Design review of an antibody Fv against LGI family member 4-like

The target, leucine-rich repeat LGI family member 4-like from Passeriformes: MAPLLLFWGLLAASGGVPAFGGVPIFGGVPKGGVACPGGCDCDRTNARCRGGAGGVPRGLPPRLATLSLLRWDIEALPQGSFRHLPALTLLLVASGRLGSVGDGAFEGLGALEYLFIEDSQLGSLPPAALRGLRGLQFLSLADNRLESLPRGLFQDLPSLGHLCVTAGT

The starting heavy and light variable domains: VH: QVQLVESGGGVVQPGRSLRLSCAASGFTIGEYNMHWVRQTPDRGLEWVAIILIYLDMKFYADSVKGRFTISRDNYKNTLYLQMNSLRAEDTAVYFCARNLNRSLSGLEMKYWGQGTLVTVSS VL: DIQMTQSPSTLSASVGDRVTITCRASQSIYDSLAWYQQKPGKAPKLLIYKASTLATGVPSRFSGSGSGTEFTLTISGLQPDDFVTYYCLQTDDGLTFGQGTKVEIK

The two are predicted to dock like this:
């Protein structure tokens, strides 16, 4: 509720809405004095990072609502990889070489509603990979190398309403 | 069966408005990224607009930005394109299209309607 | 803005021929390229996505290759229904179609 209303307030309802020029997968975000790591375009609530390396970017705005890592060179997401971004409502990791996700990789993302791990090299998920994502509504694991999902992966995901899992290559 | 049917095309004068509809069946329209694409004999295919499964965020080709608005009505399972301040160069056959998968990042268009003709002339 | 240059604009061939159509991108689009077929008066039909993945229901005489900036659609053993127009589409950043290649009967 709150993350969605906040996002709506910035796009739809506010007469003084900050320019929101970025989409997770399209276009640049206007630069407006927000510090942003190399390879990323940021505003106060959105970041789109393309073609970089060095793991999950540091120095992102702390109240970030959306993060896209596109063609970002990450091999693994260990426990708590996004704990510095607790306000995230959307996380997209796509078109890179992510091969593993640890138990609790998304721990601390209690506001997360959308998780997209797409077009990557994910071969398996541990049983507690999605621990703590109680508000998660959309999960996509499309175009990975998954052959099966572990028993209990969706335990404690009461809000999950949409799931996409398709084989890659 | 996945099916998309466009309607609302016609002849209009420059500067006027027109609203296109795309009725979807066989899937839930809000679960996919949806597109409008247009075609002319001399310019071929041109992507026009997308509406995302994430918060119905909308993006446009530079040629239509500020004039066209993509939207959808999940109760009617229908996609719309509101076209304002129409110009002669907007004359085209307009297609709606659905993404291949229920993914955010995949942008390949698998299912298409048959198109509706918009002619902008005096 | 990623530009897509498709060649040739027109290609003459006979039934049974092997033909190739090329798309070049103005910058690397990695493997984010799709190929579409369009018959007159019809909507485009997806043939290939991610440069080389054959879409469901598409005959195996169609194949795609390439990465980075140069991509090729190959049709091995042209059939009568293949004498139509082909488009590439980049999906890496925005969406940009090539100008099209019309395959005509010799």

Numbering is sequential along each chain. The site combines a hydrophobic stretch at target V23, I25 and F26, a strand surface bearing L90, L92, Y114, F116 and F138, and charged patches around R48, R50 and R71 and around E118, D119 and D143. Heavy CDR-H2 and CDR-H3 cover most of the nonpolar surface, while the light chain faces the arginines.

All structures and binding outcomes here are predictions from modeled interfaces, not measurements. Each candidate is compared with the parent, the best design up to that point.

1. Heavy I53T is expected to reduce affinity. The isoleucine in CDR-H2 only grazes target F116, but threonine makes no lasting contact and the pose shifts. A smaller, polar side chain probably suits this aromatic neighborhood less well. The starting design remains the parent.

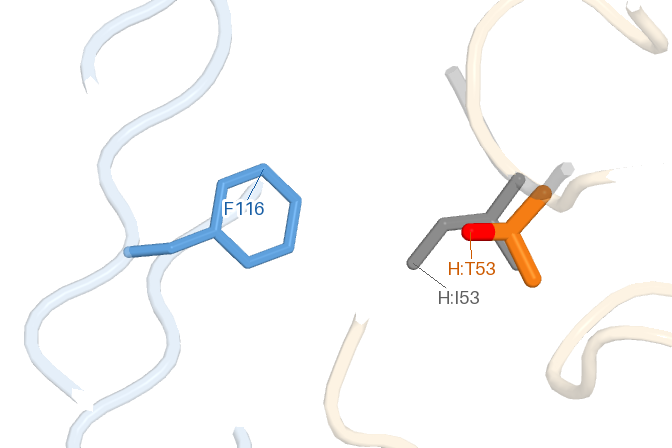
Heavy I53T near target F116, with the old side chain gray, the new one orange and target residues blue. Dashes in these pictures mark polar contacts in a single prediction; only those that persist from model to model count as bonds in the text.

2. Light D92Q with light D93P is computed to be strongly unfavorable and is dropped. In the parent's CDR-L3, D92 forms salt bridges with target R50 and R71, and D93 with target R48. The candidate cannot be placed reliably on the target. Losing both charges or constraining the loop with proline could be responsible.

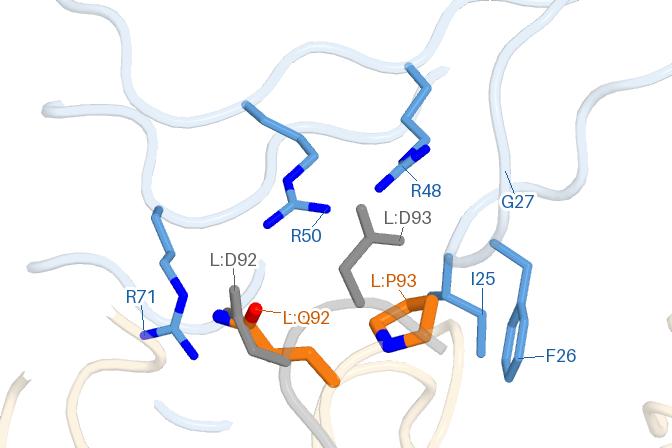
Light D92Q and D93P laid onto the parent's pose, with target F26, R48, R50 and R71.

3. Heavy L52N with heavy N101K leaves predicted affinity about level. Position 52 gives up its faint contact with target P24 and I25, while the lysine in CDR-H3 settles against target D143, which the asparagine only brushed. The pose shifts, and the gain and loss may offset each other. Neither replacement is kept.

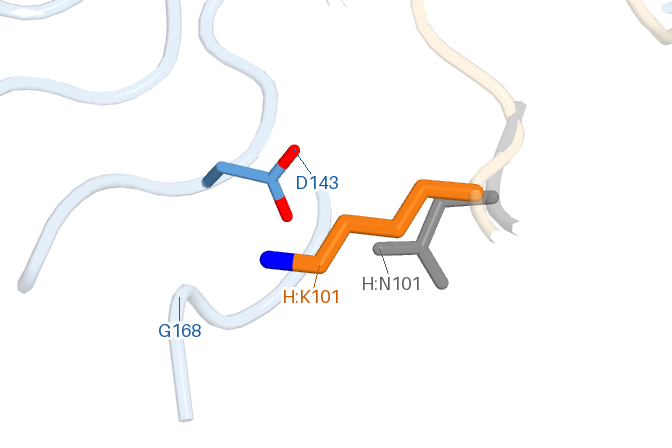
Heavy N101K near target D143 and G168, with the old binder laid onto the new pose.

4. Heavy L104R with light D31S is expected to reduce affinity sharply. Heavy L104 in CDR-H3 rests on target F116 and hydrogen-bonds through its backbone to target E118, whereas light D31 is marginal to target R71. No dependable pose emerges. A charge in the leucine's hydrophobic seat is the likelier cause, though it is not isolated. The parent stands.

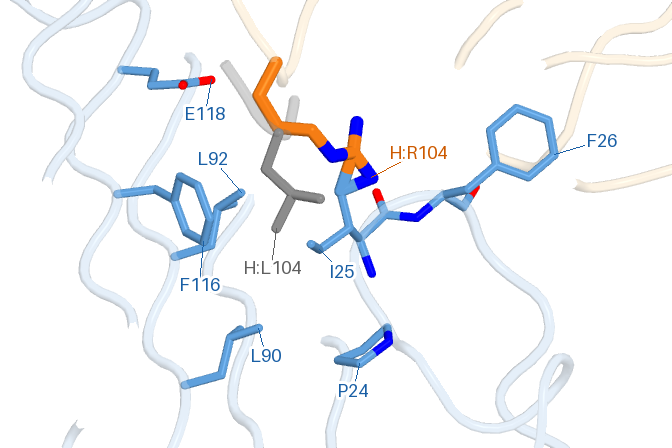
Heavy L104R among target I25, F26, L92, F116 and E118.

5. Heavy Y54I is computed to be favorable and becomes the parent. The tyrosine lies against target L90 and Y114; isoleucine keeps Y114 and reaches target F116 and F138. Heavy L104 also gains target I25, although light D93 slips off target R50. A compact, branched side chain appears to nest better among the aromatic rings.

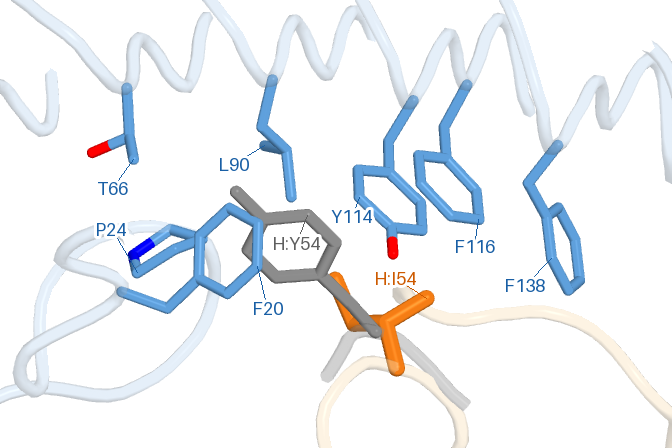
Heavy Y54I with target L90, Y114, F116 and F138.

6. Heavy S103T with light Y30F is expected to enhance affinity, and both are carried forward. Threonine, with its extra methyl, sits against target E118 and D143, which serine only skimmed. In CDR-L1, phenylalanine retains the tyrosine's contacts with target G51 and R71 and adds R50. Closer packing at either position could account for the gain.

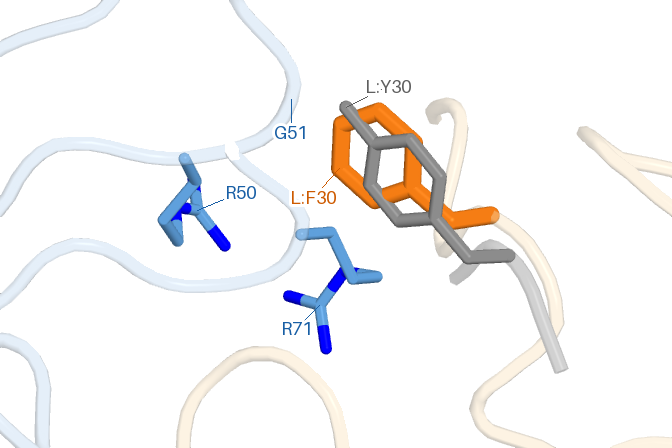
Light Y30F with target R50, G51 and R71.

7. Heavy E31D with heavy L55I is computed to be neutral. Neither acid at position 31 in CDR-H1 engages the target steadily. Isoleucine 55 keeps target Y114 but loses F20, and heavy I54 withdraws from target Y114 and F116. These losses carry no evident cost, but the parent is retained.

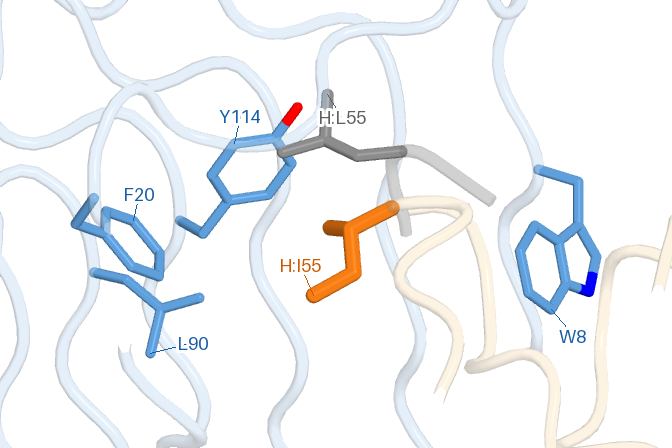
Heavy L55I with target F20, L90 and Y114.

8. Light D92N makes little difference to expected affinity and is not adopted. The aspartate's salt bridges to target R50 and R71 and its backbone hydrogen bond to target R48 give way to a backbone hydrogen bond with R50. This charge seems dispensable on its own, perhaps because exposed salt bridges compete with water.

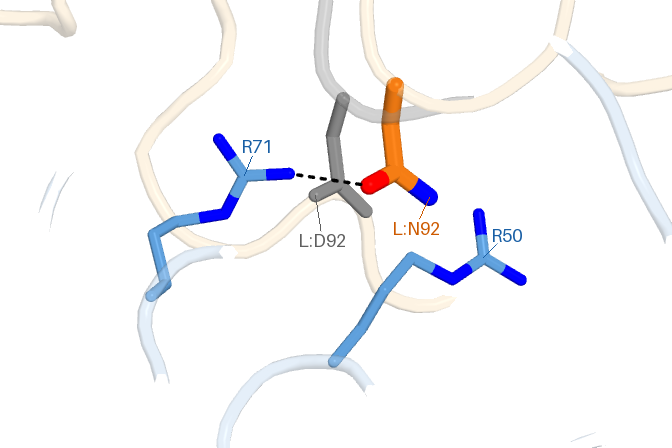
Light D92N beside target R50 and R71.

9. For heavy I53L with heavy L55I, the computed effect is negligible. Leucine 53 remains at the fringe of target F116, isoleucine 55 again holds target Y114 without F20, and heavy I54 loses target F116. Exchanging these isomers brings no closer packing, and the parent is unchanged.

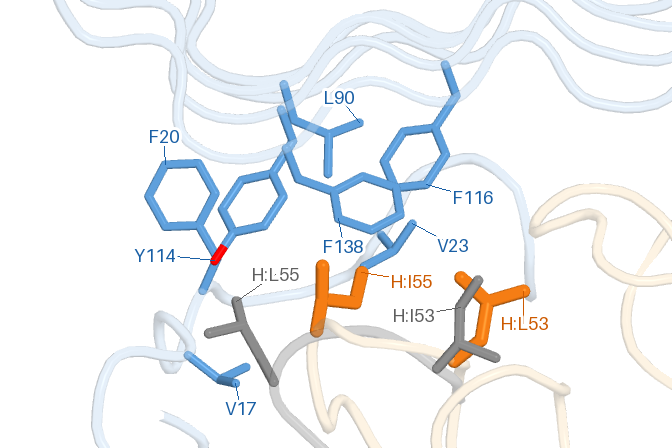
Heavy I53L and L55I with target F20, Y114, F116 and F138.

10. Light D93T with light G94P is expected to leave affinity much as it is. Threonine hydrogen-bonds to target R48 in place of the salt bridge, which light D92 takes over. Proline presses on target F26 where glycine hardly reached, and heavy L52 joins it, but heavy W47 and light L95 lose that ring. The contacts seem merely redistributed, and the pair is set aside.

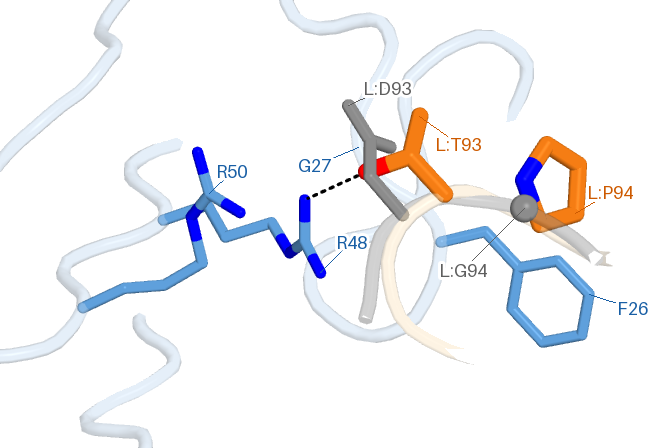
Light D93T and G94P with target F26, G27, R48 and R50.

11. Heavy M57L is computed to be neither favorable nor unfavorable. Methionine in CDR-H2 lies against target F20 and V23, while the shorter leucine only brushes target V17 and V23. Close packing at this edge appears to matter little. Methionine stays.

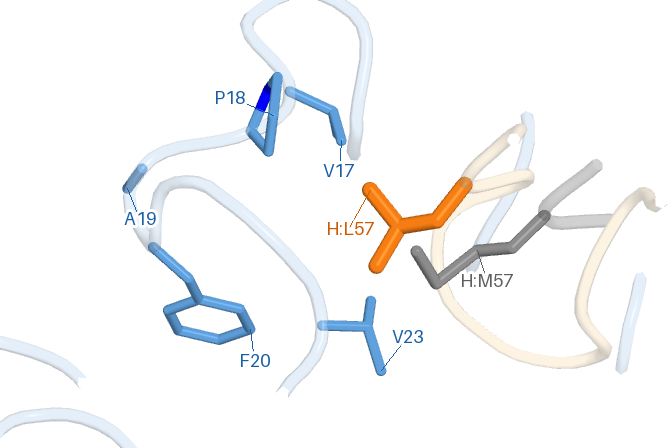
Heavy M57L near target V17, F20 and V23.

12. Heavy L104Y is computed to be strongly unfavorable and is discarded. Tyrosine keeps target F116 and the backbone hydrogen bond to target E118, but trades target I25 for S140. The contact changes look modest for so large a penalty; a flat ring with a polar tip may fit poorly where leucine spans I25 and F116.

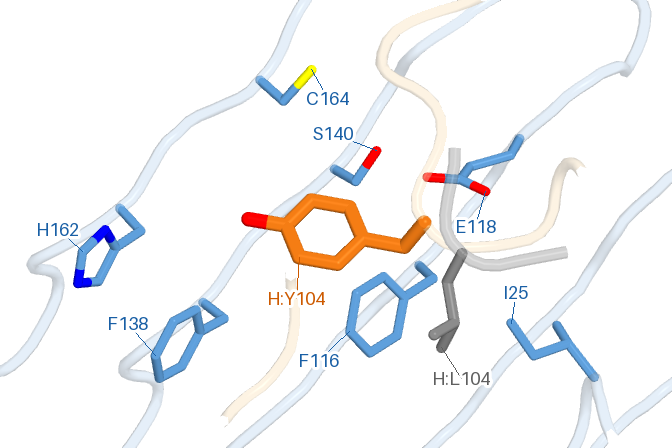
Heavy L104Y with target I25, F116, E118 and S140.

13. With light D93H, expected affinity holds steady. Histidine gives up the salt bridge to target R48 and leans on target G27, while light D92 moves against target R50. As at position 92, the individual charge appears unnecessary. The parent stays.

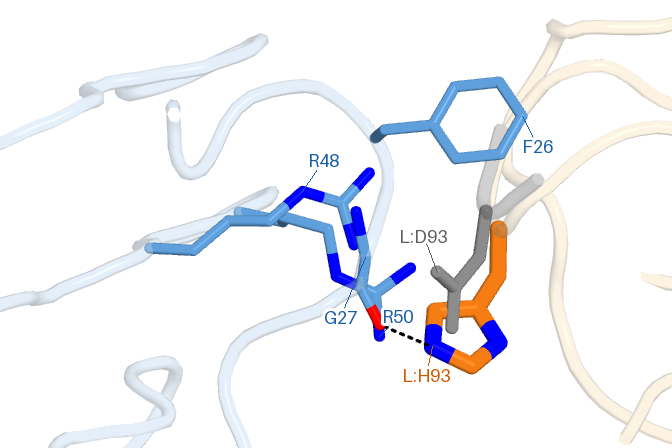
Light D93H with target G27, R48 and R50.

14. Heavy L52P with heavy I53L is expected to enhance affinity and becomes the parent. Position 52 moves from target V23 and I25 to F26, and leucine 53 sits firmly on target F116 and F138, which isoleucine only grazed. As the pose shifts, heavy W47 leaves target F26 and heavy I54 leaves target F116. Light D93 exchanges its salt bridge to target R48 for a hydrogen bond to the target G28 backbone, close to the like-charged target D41. Since I53L brought no gain alongside L55I, proline may reshape CDR-H2 to seat the leucine, but neither replacement is tested alone.

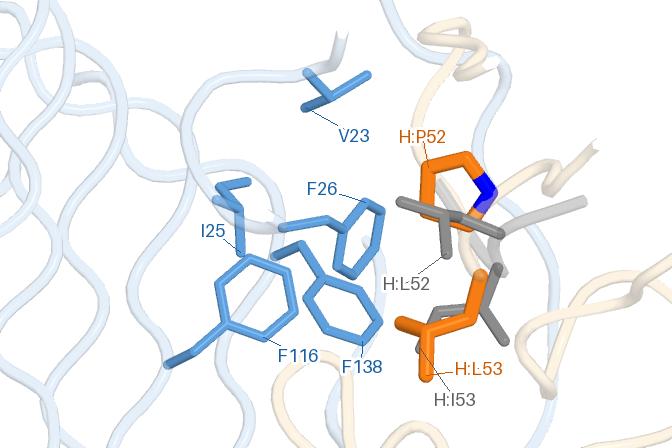
Heavy L52P and I53L with target V23, I25, F26, F116 and F138.

15. Heavy R102Q is computed to be roughly neutral and is not kept. Arginine rests against target C164, whereas glutamine only skims target A142, C164 and T166, and heavy T103 loses target D143. Neither the charge nor the full reach of arginine appears essential here.

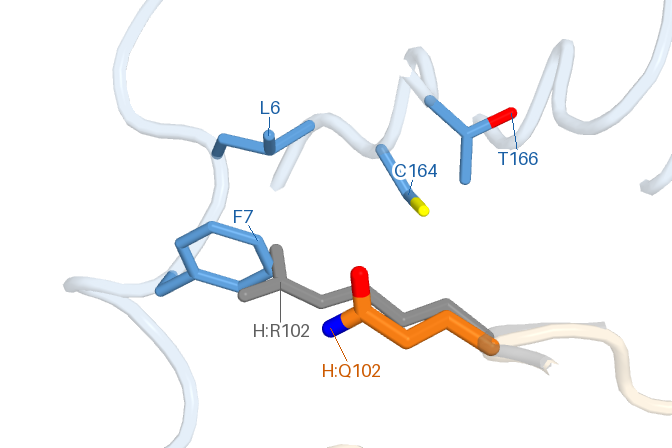
Heavy R102Q near target C164 and T166.

16. Heavy N33M with light G94L is expected to reduce affinity greatly, so the parent is retained. Methionine in CDR-H1 closes on target F26, which asparagine only brushed. Leucine also contacts that ring while preserving the glycine's backbone hydrogen bond to it. Elsewhere, heavy L53, R102 and S105 lose target F138, C164 and L92, respectively. Added bulk around F26 may pry the heavy loops off the strands, though either replacement could be responsible.

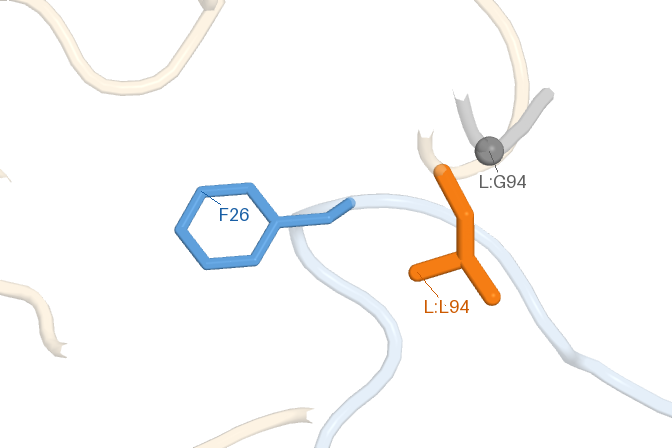
Light G94L beside target F26.

17. Heavy L104W is computed to be unfavorable and is not adopted. Tryptophan keeps target I25, F116 and the backbone hydrogen bond to target E118, but exchanges target F26 for F138. The pose shifts, with heavy I54 reaching target H162, heavy L55 reaching target F138 and heavy R102 leaving target C164. The larger tryptophan costs less than tyrosine did on the earlier parent, so shape and polarity probably matter as well as size.

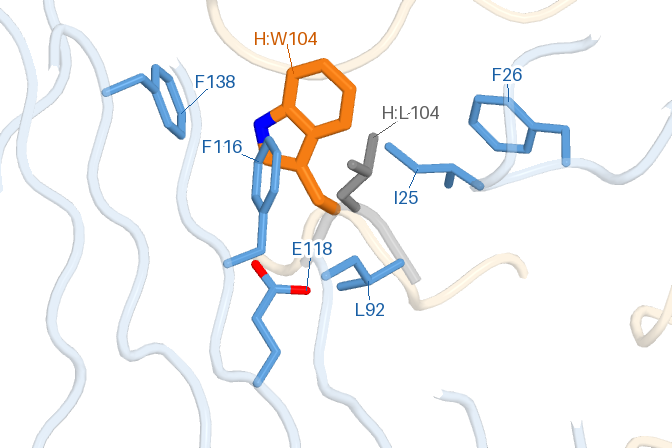
Heavy L104W with target I25, F26, F116, E118 and F138.

The best design overall is candidate 14, which carries heavy L52P, I53L, Y54I and S103T and light Y30F. Its interface is modeled with confidence, and it is expected to enhance affinity greatly over the start.

The final sequences: VH: QVQLVESGGGVVQPGRSLRLSCAASGFTIGEYNMHWVRQTPDRGLEWVAIIPLILDMKFYADSVKGRFTISRDNYKNTLYLQMNSLRAEDTAVYFCARNLNRTLSGLEMKYWGQGTLVTVSS VL: DIQMTQSPSTLSASVGDRVTITCRASQSIFDSLAWYQQKPGKAPKLLIYKASTLATGVPSRFSGSGSGTEFTLTISGLQPDDFVTYYCLQTDDGLTFGQGTKVEIK

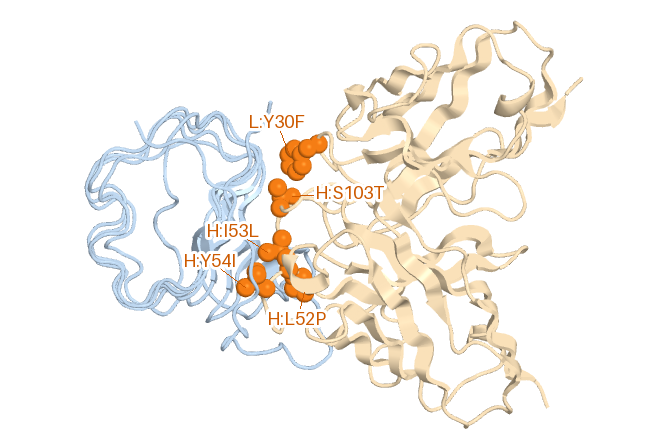
The final complex, with the target pale blue, the binder pale orange and side chains that differ from the start as orange spheres.

The predictions favor a closely fitted hydrophobic core. Leucine is preferred at heavy 104, spanning target I25, F26 and F116, while its backbone and heavy S105 hydrogen-bond to target E118. Aliphatic side chains at heavy 53 to 55 suit target Y114, F116 and F138. Target F26 is enclosed by heavy I50, P52, F59 and L107, with a backbone hydrogen bond from light G94. At the polar margins, the favored design sets heavy T103 against target E118 and D143, light F30 against target R50 and R71, and light K50 opposite target D119.

Heavy 57 and 102 tolerate the replacements tried, and light 92 and 93 can each lose their charge with little predicted cost. The models argue against aromatics, and probably arginine, at heavy 104, threonine at heavy 53, the light D92Q and D93P pair, and adding bulk at heavy 33 and light 94 together.